# Shaping a minibinder for the basic surface of the ribonuclease P protein

A surface rich in arginine and lysine poses a chemical problem: its long, charged side chains are well hydrated, and a binder that covers them must compensate for the water it displaces. The target here, the protein component of ribonuclease P, mixes such residues with small nonpolar patches.

Target sequence: MLPTENRLRRREDFAAAVRRGRRAGRPLLVVHFRSGLTSGDRDPHASGGSAPPARAGFVVSKAVGGAVIRNLVKRRLRHLMRDRLDRFPAGSLVVVRALPGAGEAGHDQLARDLDTAVQRLLGGVPR

Starting minibinder sequence: PSEEELAELRRRFEAARAKLDEGVEELERTGRLYGEEGDIFATKMEAQFYALQARAEELGDEKLIDESERAPDEVVEEFIRSPELLYIYYNN

Predicted starting complex, target first:
Amino acid sequence: MLPTENRLRRREDFAAAVRRGRRAGRPLLVVHFRSGLTSGDRDPHASGGSAPPARAGFVVSKAVGGAVIRNLVKRRLRHLMRDRLDRFPAGSLVVVRALPGAGEAGHDQLARDLDTAVQRLLGGVPR
Amino acid sequence: PSEEELAELRRRFEAARAKLDEGVEELERTGRLYGEEGDIFATKMEAQFYALQARAEELGDEKLIDESERAPDEVVEEFIRSPELLYIYYNN
Repeated sequence: MLPTENRLRRREDFAAAVRRGRRAGRPLLVVHFRSGLTSGDRDPHASGGSAPPARAGFVVSKAVGGAVIRNLVKRRLRHLMRDRLDRFPAGSLVVVRALPGAGEAGHDQLARDLDTAVQRLLGGVPR
Repeated sequence: PSEEELAELRRRFEAARAKLDEGVEELERTGRLYGEEGDIFATKMEAQFYALQARAEELGDEKLIDESERAPDEVVEEFIRSPELLYIYYNN
């Protein structure tokens, strides 16, 4: 289970990650990633410009299956992301969306797709 | 990769593209584009294109890698426009 400070909860934050973030798609899941505050857009109400820890949210479409299966997939993805979320910069918004095959996939298949997507988002950026 | 493998992969892409276009037209015509049916359709199409992209990467077909990446972009923009759909269907 993710700690409270690492949970993405606001509708607007889900939308920001999905619509304005980068994404990496794999056969079983899609990871959306939006970096935190930009260096040129500092909020004067933020405590000295520091960003909160990275936050993750999970989306499992009805295309995956019934409620029992969807809840199982959501829990598995949440568990997998718990150990990977510290790779993301502070202020990151991360949304993991399950695709239909995720309901039938084994743990190792989900983990491989997640790791490939995360690596693509974090390892492929020239900076 | 053999010419047969590349040709089969391209046939699968063209079939998936046609299915996307036909499904969007039908959903728009019947007023079902923005809702549960549209989301299920879009999500299934998205999975097909990402599977095609992964296969194109294995075979080294650079053109198809690019085309398979762009098709999911169109699906995301076309169907996942409402934050309410994302919130309602997936966080409850």

All structures were generated by a model, and all binding effects were predicted from those interfaces rather than measured.

The starting binder met the target mainly through helix 2, with further contacts from helices 3 and 4. Each mutant was made from the current lead, initially this starting design, and compared with it.

## 1. p.Asp39Asn/p.Glu46Lys/p.Pro83Ile/p.Asn91Phe

Computed binding went down sharply with p.Asp39Asn/p.Glu46Lys/p.Pro83Ile/p.Asn91Phe. In the current lead, binder Glu46 formed a salt bridge with target Arg97, and binder Asp39 hydrogen-bonded to target Ser61. Lysine at 46 would put like charges together, a plausible cause, but the mutant could not be placed reliably and the other substitutions may have contributed.

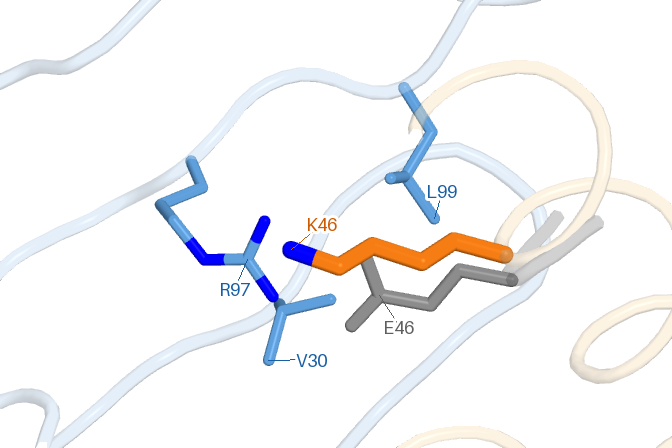
Binder p.Glu46Lys is overlaid on the current lead's pose near target Val30, Arg97 and Leu99, with the old side chain gray, the new one orange and target residues blue. These views use one predicted model apiece and draw its polar contacts as dashes; some don't hold up in repeat predictions, and the text doesn't count them.

## 2. p.Val76Ile/p.Arg81Gln

Predicted affinity was about the same for p.Val76Ile/p.Arg81Gln, so the current lead stayed. Isoleucine rested against target Arg23 as valine had, suggesting room for an extra carbon. Binder Arg81 had only grazed target Arg19, and the backbone hydrogen bond gained there with glutamine brought no evident benefit.

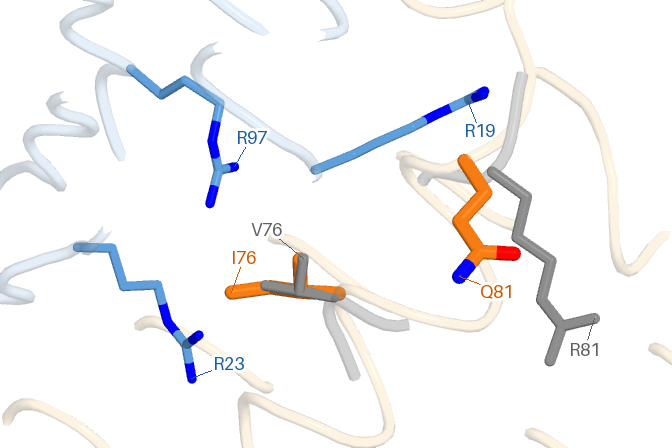
Binder p.Val76Ile/p.Arg81Gln is shown with target Arg19, Arg23 and Arg97.

## 3. p.Ala47Trp/p.Glu57Asp/p.Arg81Gln/p.Pro83Tyr

The combination p.Ala47Trp/p.Glu57Asp/p.Arg81Gln/p.Pro83Tyr was expected to hurt binding greatly. Binder Ala47 had sat against target Leu99, where tryptophan may be too bulky. Shortening binder Glu57 could also have strained its salt bridges to target Arg26 and Arg120. No dependable complex emerged to distinguish these possibilities.

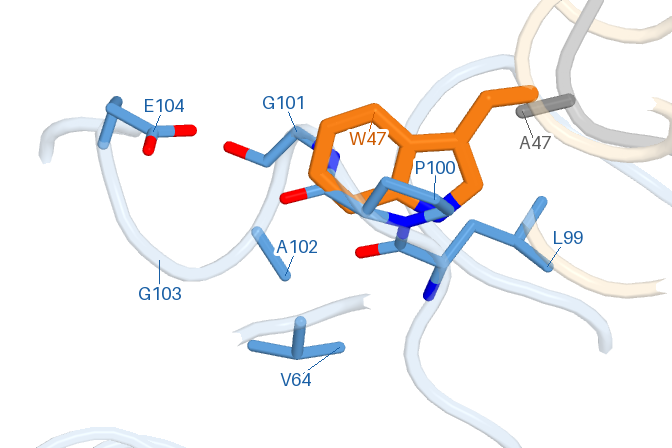
Binder p.Ala47Trp is overlaid on the current lead's pose near target Leu99, Pro100 and Gly101.

## 4. p.Glu25Ala/p.Arg81Gln

With p.Glu25Ala/p.Arg81Gln, computed binding held roughly steady, and neither substitution was kept. Position 25, in binder helix 1, had no lasting contact with the target before or after. Binder Gln81 again made a backbone hydrogen bond with target Arg19, again without apparent gain.

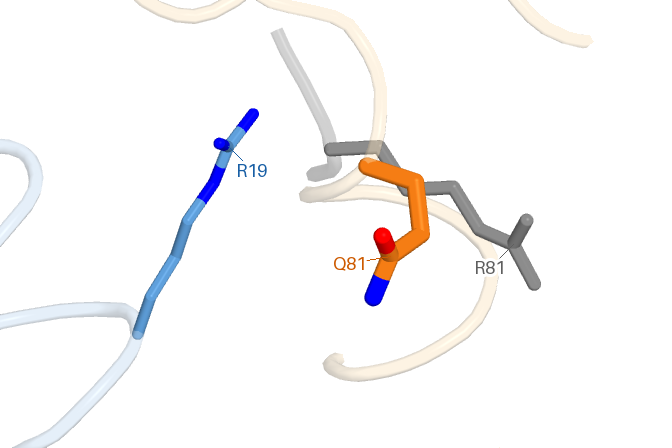
Binder p.Arg81Gln is shown beside target Arg19.

## 5. p.Lys44Met/p.Tyr50Gln/p.Pro83Met/p.Tyr90Asn

Predicted affinity was far lower for p.Lys44Met/p.Tyr50Gln/p.Pro83Met/p.Tyr90Asn. Binder Tyr50 had lain across target Gly25, Arg26 and Val30 while hydrogen-bonding to Arg23. Glutamine can form hydrogen bonds but lacks that broad ring, so lost packing is a reasonable suspect. The mutant's placement was uncertain, however, and this substitution was not tested alone.

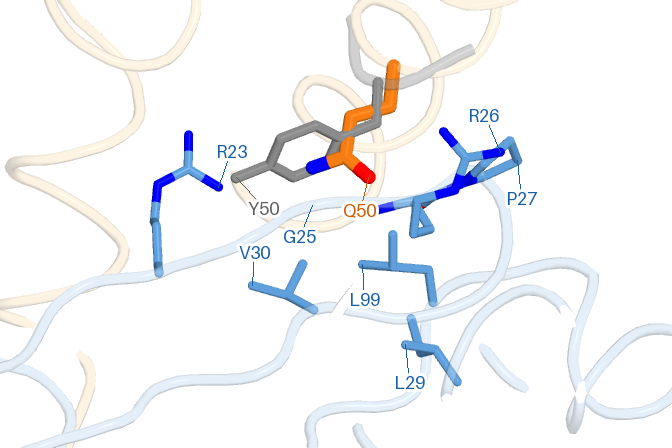
Binder p.Tyr50Gln is shown with target Arg23, Gly25, Arg26 and Val30.

## 6. p.Thr43Ser/p.Asn91Asp

The pair p.Thr43Ser/p.Asn91Asp was expected to make little difference and was not adopted. Binder Thr43 had touched target Ser61, Ala63, Leu99 and Pro100, whereas serine, a methyl group smaller, retained only Pro100. Binder position 91 lost a faint contact with target Lys74. The thinner packing seemed tolerable in this pairing.

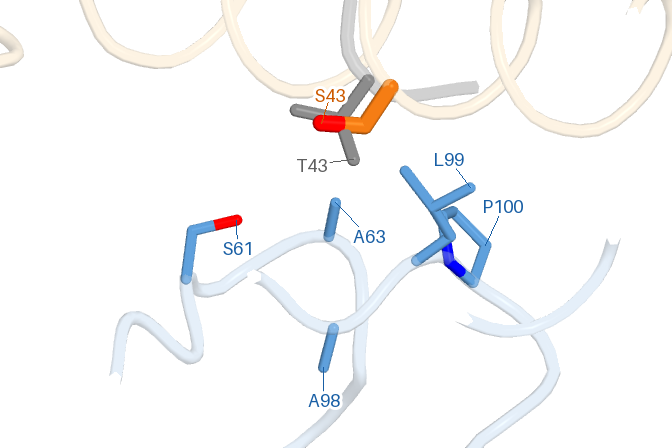
Binder p.Thr43Ser is shown with target Ser61, Ala63, Leu99 and Pro100.

## 7. p.Lys44His/p.Glu57Lys/p.Leu86Phe/p.Tyr90Ile

After p.Lys44His/p.Glu57Lys/p.Leu86Phe/p.Tyr90Ile, computed binding fell steeply. Binder positions 44, 86 and 90 had made only glancing contacts, while Glu57 had paired with target Arg26 and Arg120. Reversing its charge probably replaced attraction with repulsion, although no trustworthy arrangement was available to confirm this.

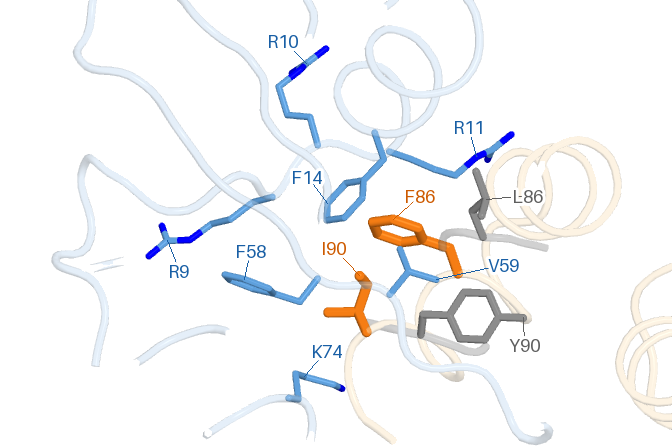
Binder p.Leu86Phe/p.Tyr90Ile is shown with target Arg11, Phe14, Phe58, Val59 and Lys74.

## 8. p.Glu36Leu/p.Tyr50Trp/p.Ala54Arg/p.Asn91Leu

The mutant p.Glu36Leu/p.Tyr50Trp/p.Ala54Arg/p.Asn91Leu had much lower predicted affinity. Its binding geometry was unresolved, leaving several possible causes. Leucine could not preserve the salt bridge from binder Glu36 to target Lys62, and tryptophan enlarged the ring at 50. Arginine at 54 added bulk and positive charge where alanine had met target Pro27.

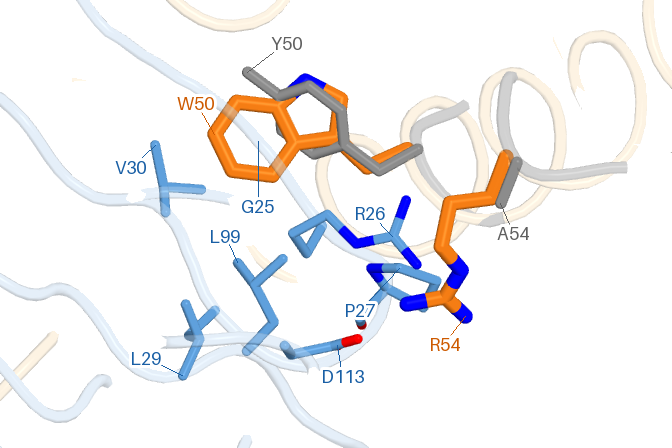
Binder p.Tyr50Trp/p.Ala54Arg is overlaid on the current lead's pose near target Gly25, Arg26, Pro27 and Val30.

## 9. p.Asp39Glu/p.Pro72Gln

Computed binding went up with p.Asp39Glu/p.Pro72Gln, and this mutant became the current lead. The longer acid at binder position 39 kept its hydrogen bond to target Ser61 and added packing there. Binder Gln72, in helix 3, only brushed target Arg23, as proline had.

Elsewhere, binder Lys44, Tyr50 and Ile80 gained contact with target Ala63, Leu99 and Arg97, respectively, while Ile80 lost its backbone hydrogen bond to target Arg19. The benefit may reflect this wider resettling, and neither substitution can take sole credit.

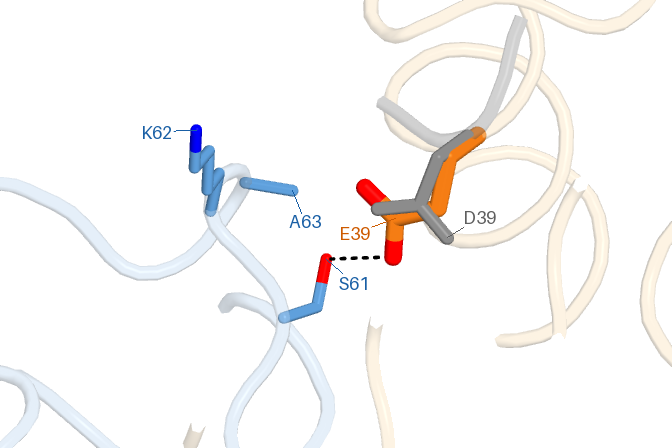
Binder p.Asp39Glu is shown with target Ser61, Lys62 and Ala63.

## 10. p.Glu39Leu/p.Lys44Gln

For p.Glu39Leu/p.Lys44Gln, predicted affinity hardly moved, and the current lead was retained. Binder Leu39 lost the hydrogen bond to target Ser61, and binder Thr43 also drew away from that serine. Position 44 traded packing against target Ala63 for a light touch on Pro100. The hydrogen bond from position 39 therefore appeared dispensable.

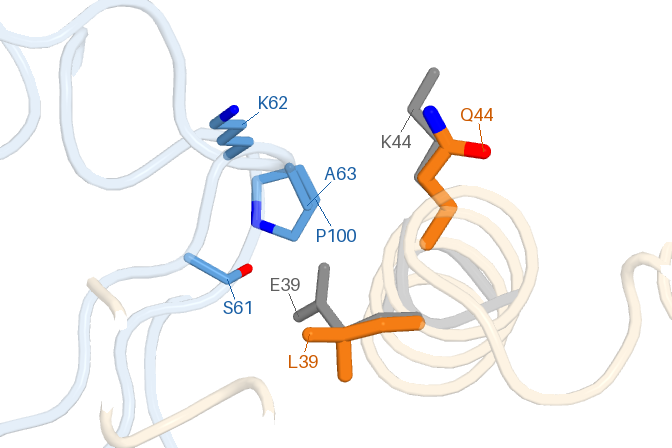
Binder p.Glu39Leu/p.Lys44Gln is shown with target Ser61, Ala63 and Pro100.

## 11. p.Glu46Met/p.Asn92Gln

Together, p.Glu46Met/p.Asn92Gln were expected to hurt binding severely. Methionine removed the charge that had paired with target Arg97. Glutamine lengthened the binder's last residue, which had hydrogen-bonded to the backbone of target Val60, and such bonds are sensitive to distance. Either change could explain why no convincing complex formed in the model.

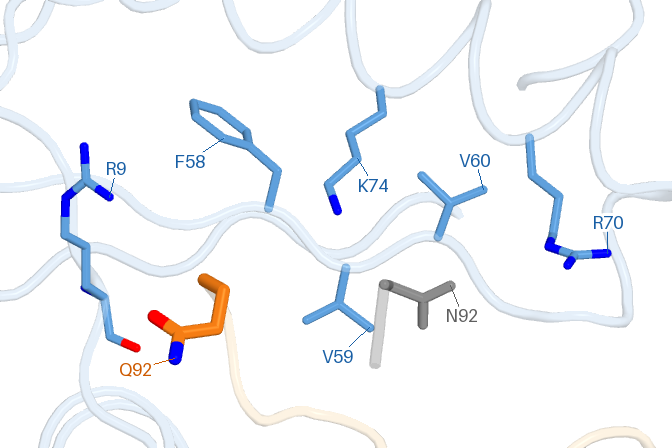
Binder p.Asn92Gln is overlaid on the current lead's pose near target Val59, Val60 and Lys74.

## 12. p.Gln53Met/p.Asp66Glu/p.Asp73Leu/p.Tyr87Glu

Predicted affinity was higher for p.Gln53Met/p.Asp66Glu/p.Asp73Leu/p.Tyr87Glu, and all four passed into the current lead. Binder Glu87, in helix 4, formed a salt bridge with target Arg11, which tyrosine had only skimmed. Binder Met53 settled against target Arg127, while position 66 stayed out of steady contact.

Leucine at 73 gave up a salt bridge to target Arg23, but binder Gln72 gained a hydrogen bond to that arginine. Binder Tyr90 gained another to the backbone of target Arg9, while Ala51 and Ile80 of the binder lost packing. The new charge pair plausibly helped, though its contribution was not isolated.

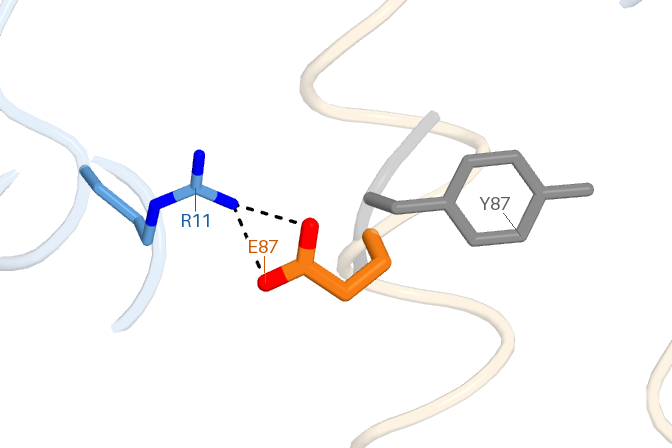
Binder p.Tyr87Glu is shown beside target Arg11.

## 13. p.Thr43Asp/p.Val76Tyr/p.Glu87Tyr/p.Tyr90Phe

The set p.Thr43Asp/p.Val76Tyr/p.Glu87Tyr/p.Tyr90Phe sent computed binding down. Binder Asp43 gained a salt bridge to target Arg97, and binder Tyr76 hydrogen-bonded to the backbone of target Val18. However, position 87 lost its salt bridge to target Arg11, and phenylalanine at 90 lost the hydrogen bond to target Arg9. Position 43 also stopped touching target Ala63 and Leu99. These and other losses apparently outweighed the new polar contacts.

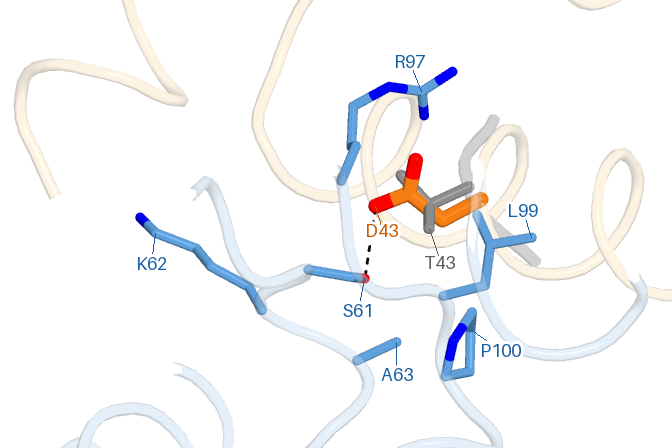
Binder p.Thr43Asp is shown with target Ser61, Ala63, Arg97, Leu99 and Pro100.

## 14. p.Lys44Leu/p.Arg81Gln

With p.Lys44Leu/p.Arg81Gln, predicted affinity was far lower. In the current lead, binder Arg81 hydrogen-bonded to the backbone of target Val18, Arg19 and Gly21, despite the like charge of target Arg23 nearby. Glutamine had been tolerated when Arg81 was scarcely engaged, but probably could not reproduce this network. The mutant had no reliable placement, so a cost from replacing binder Lys44, beside target Ala63, also remained possible.

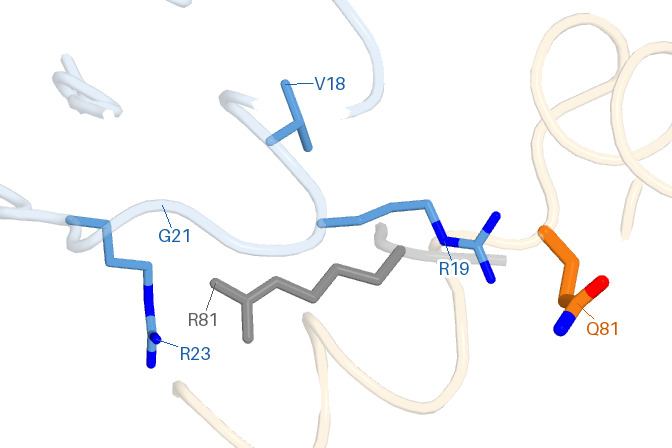
Binder p.Arg81Gln is overlaid on the current lead's pose near target Val18, Arg19, Gly21 and Arg23.

## 15. p.Glu46Leu/p.Ala47Arg/p.Gln72Ile/p.Glu87Tyr

A large drop in computed binding followed p.Glu46Leu/p.Ala47Arg/p.Gln72Ile/p.Glu87Tyr. The substitutions at 46, 72 and 87 removed polar partners of target Arg97, Arg23 and Arg11, respectively. Arginine at 47 may also have crowded target Leu99 and Pro100. Without a credible complex, these effects could only be inferred.

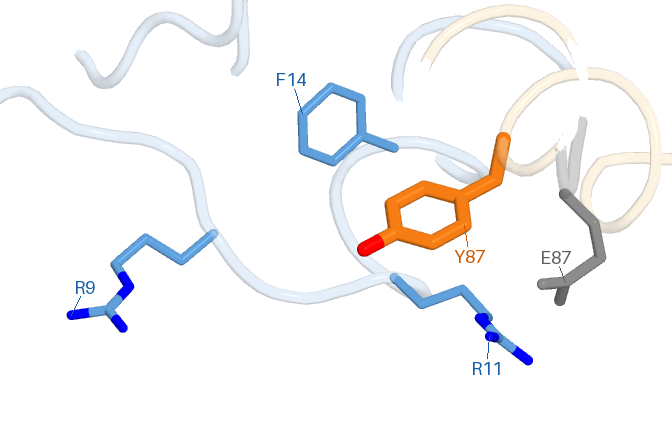
Binder p.Glu87Tyr is shown with target Arg9, Arg11 and Phe14.

## 16. p.Lys44Ile/p.Glu46Gln/p.Tyr89Trp/p.Tyr90Asp

The substitutions p.Lys44Ile/p.Glu46Gln/p.Tyr89Trp/p.Tyr90Asp were expected to hurt binding greatly. Glutamine at 46 preserved the size of glutamate but not its charge opposite target Arg97. Binder Tyr89 had lain against target Phe14 and Val59, and Tyr90 against target Arg11 and Phe14, so aromatic packing may have suffered too. The modelled complex was too uncertain to settle the cause.

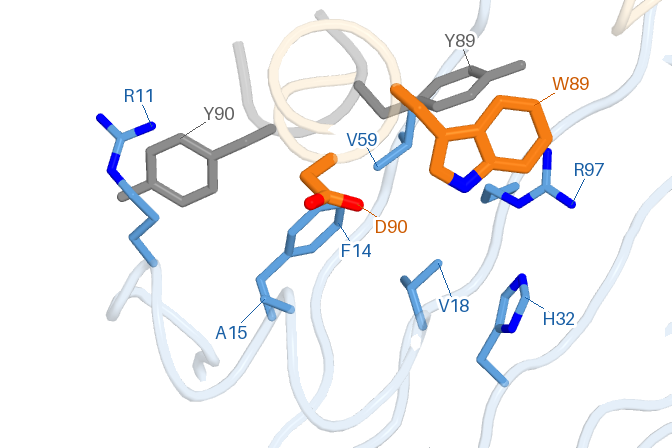
Binder p.Tyr89Trp/p.Tyr90Asp is overlaid on the current lead's pose near target Arg11, Phe14 and Val59.

## What the predictions favor

Mutant 12 was the best design overall, with far higher predicted affinity than the start. It carried p.Asp39Glu/p.Gln53Met/p.Asp66Glu/p.Pro72Gln/p.Asp73Leu/p.Tyr87Glu.

Final sequence: PSEEELAELRRRFEAARAKLDEGVEELERTGRLYGEEGEIFATKMEAQFYALMARAEELGDEKLIEESERAQLEVVEEFIRSPELLEIYYNN

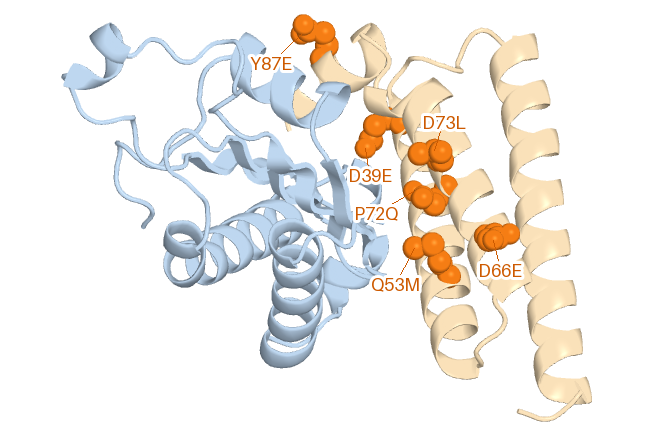
The final complex is shown with the target pale blue, the binder pale orange and side chains that differ from the start as orange spheres.

The predictions favor acids placed opposite the target's basic residues: binder Glu36, Glu46, Glu57 and Glu87 facing target Lys62, Arg97, Arg120 and Arg11. Every mutant lacking Glu46 had much lower predicted affinity, although each carried other substitutions.

They also favor tyrosine at binder position 50 over target Val30 and Leu99, small residues at 47 and 54, and tyrosines at 89 and 90 around target Phe14. Hydrogen-bonding side chains complete the interface, with binder Gln72 reaching target Arg23 and binder Arg81 holding the target backbone. Binder position 39 appears more permissive, while 43 and 76 accept conservative changes.

The combined substitutions argue against neutralizing or reversing the paired acids, crowding the alanines, or removing the aromatic rings. Position 81 adds a caution: a substitution tolerated in one design may become costly once the interface has shifted.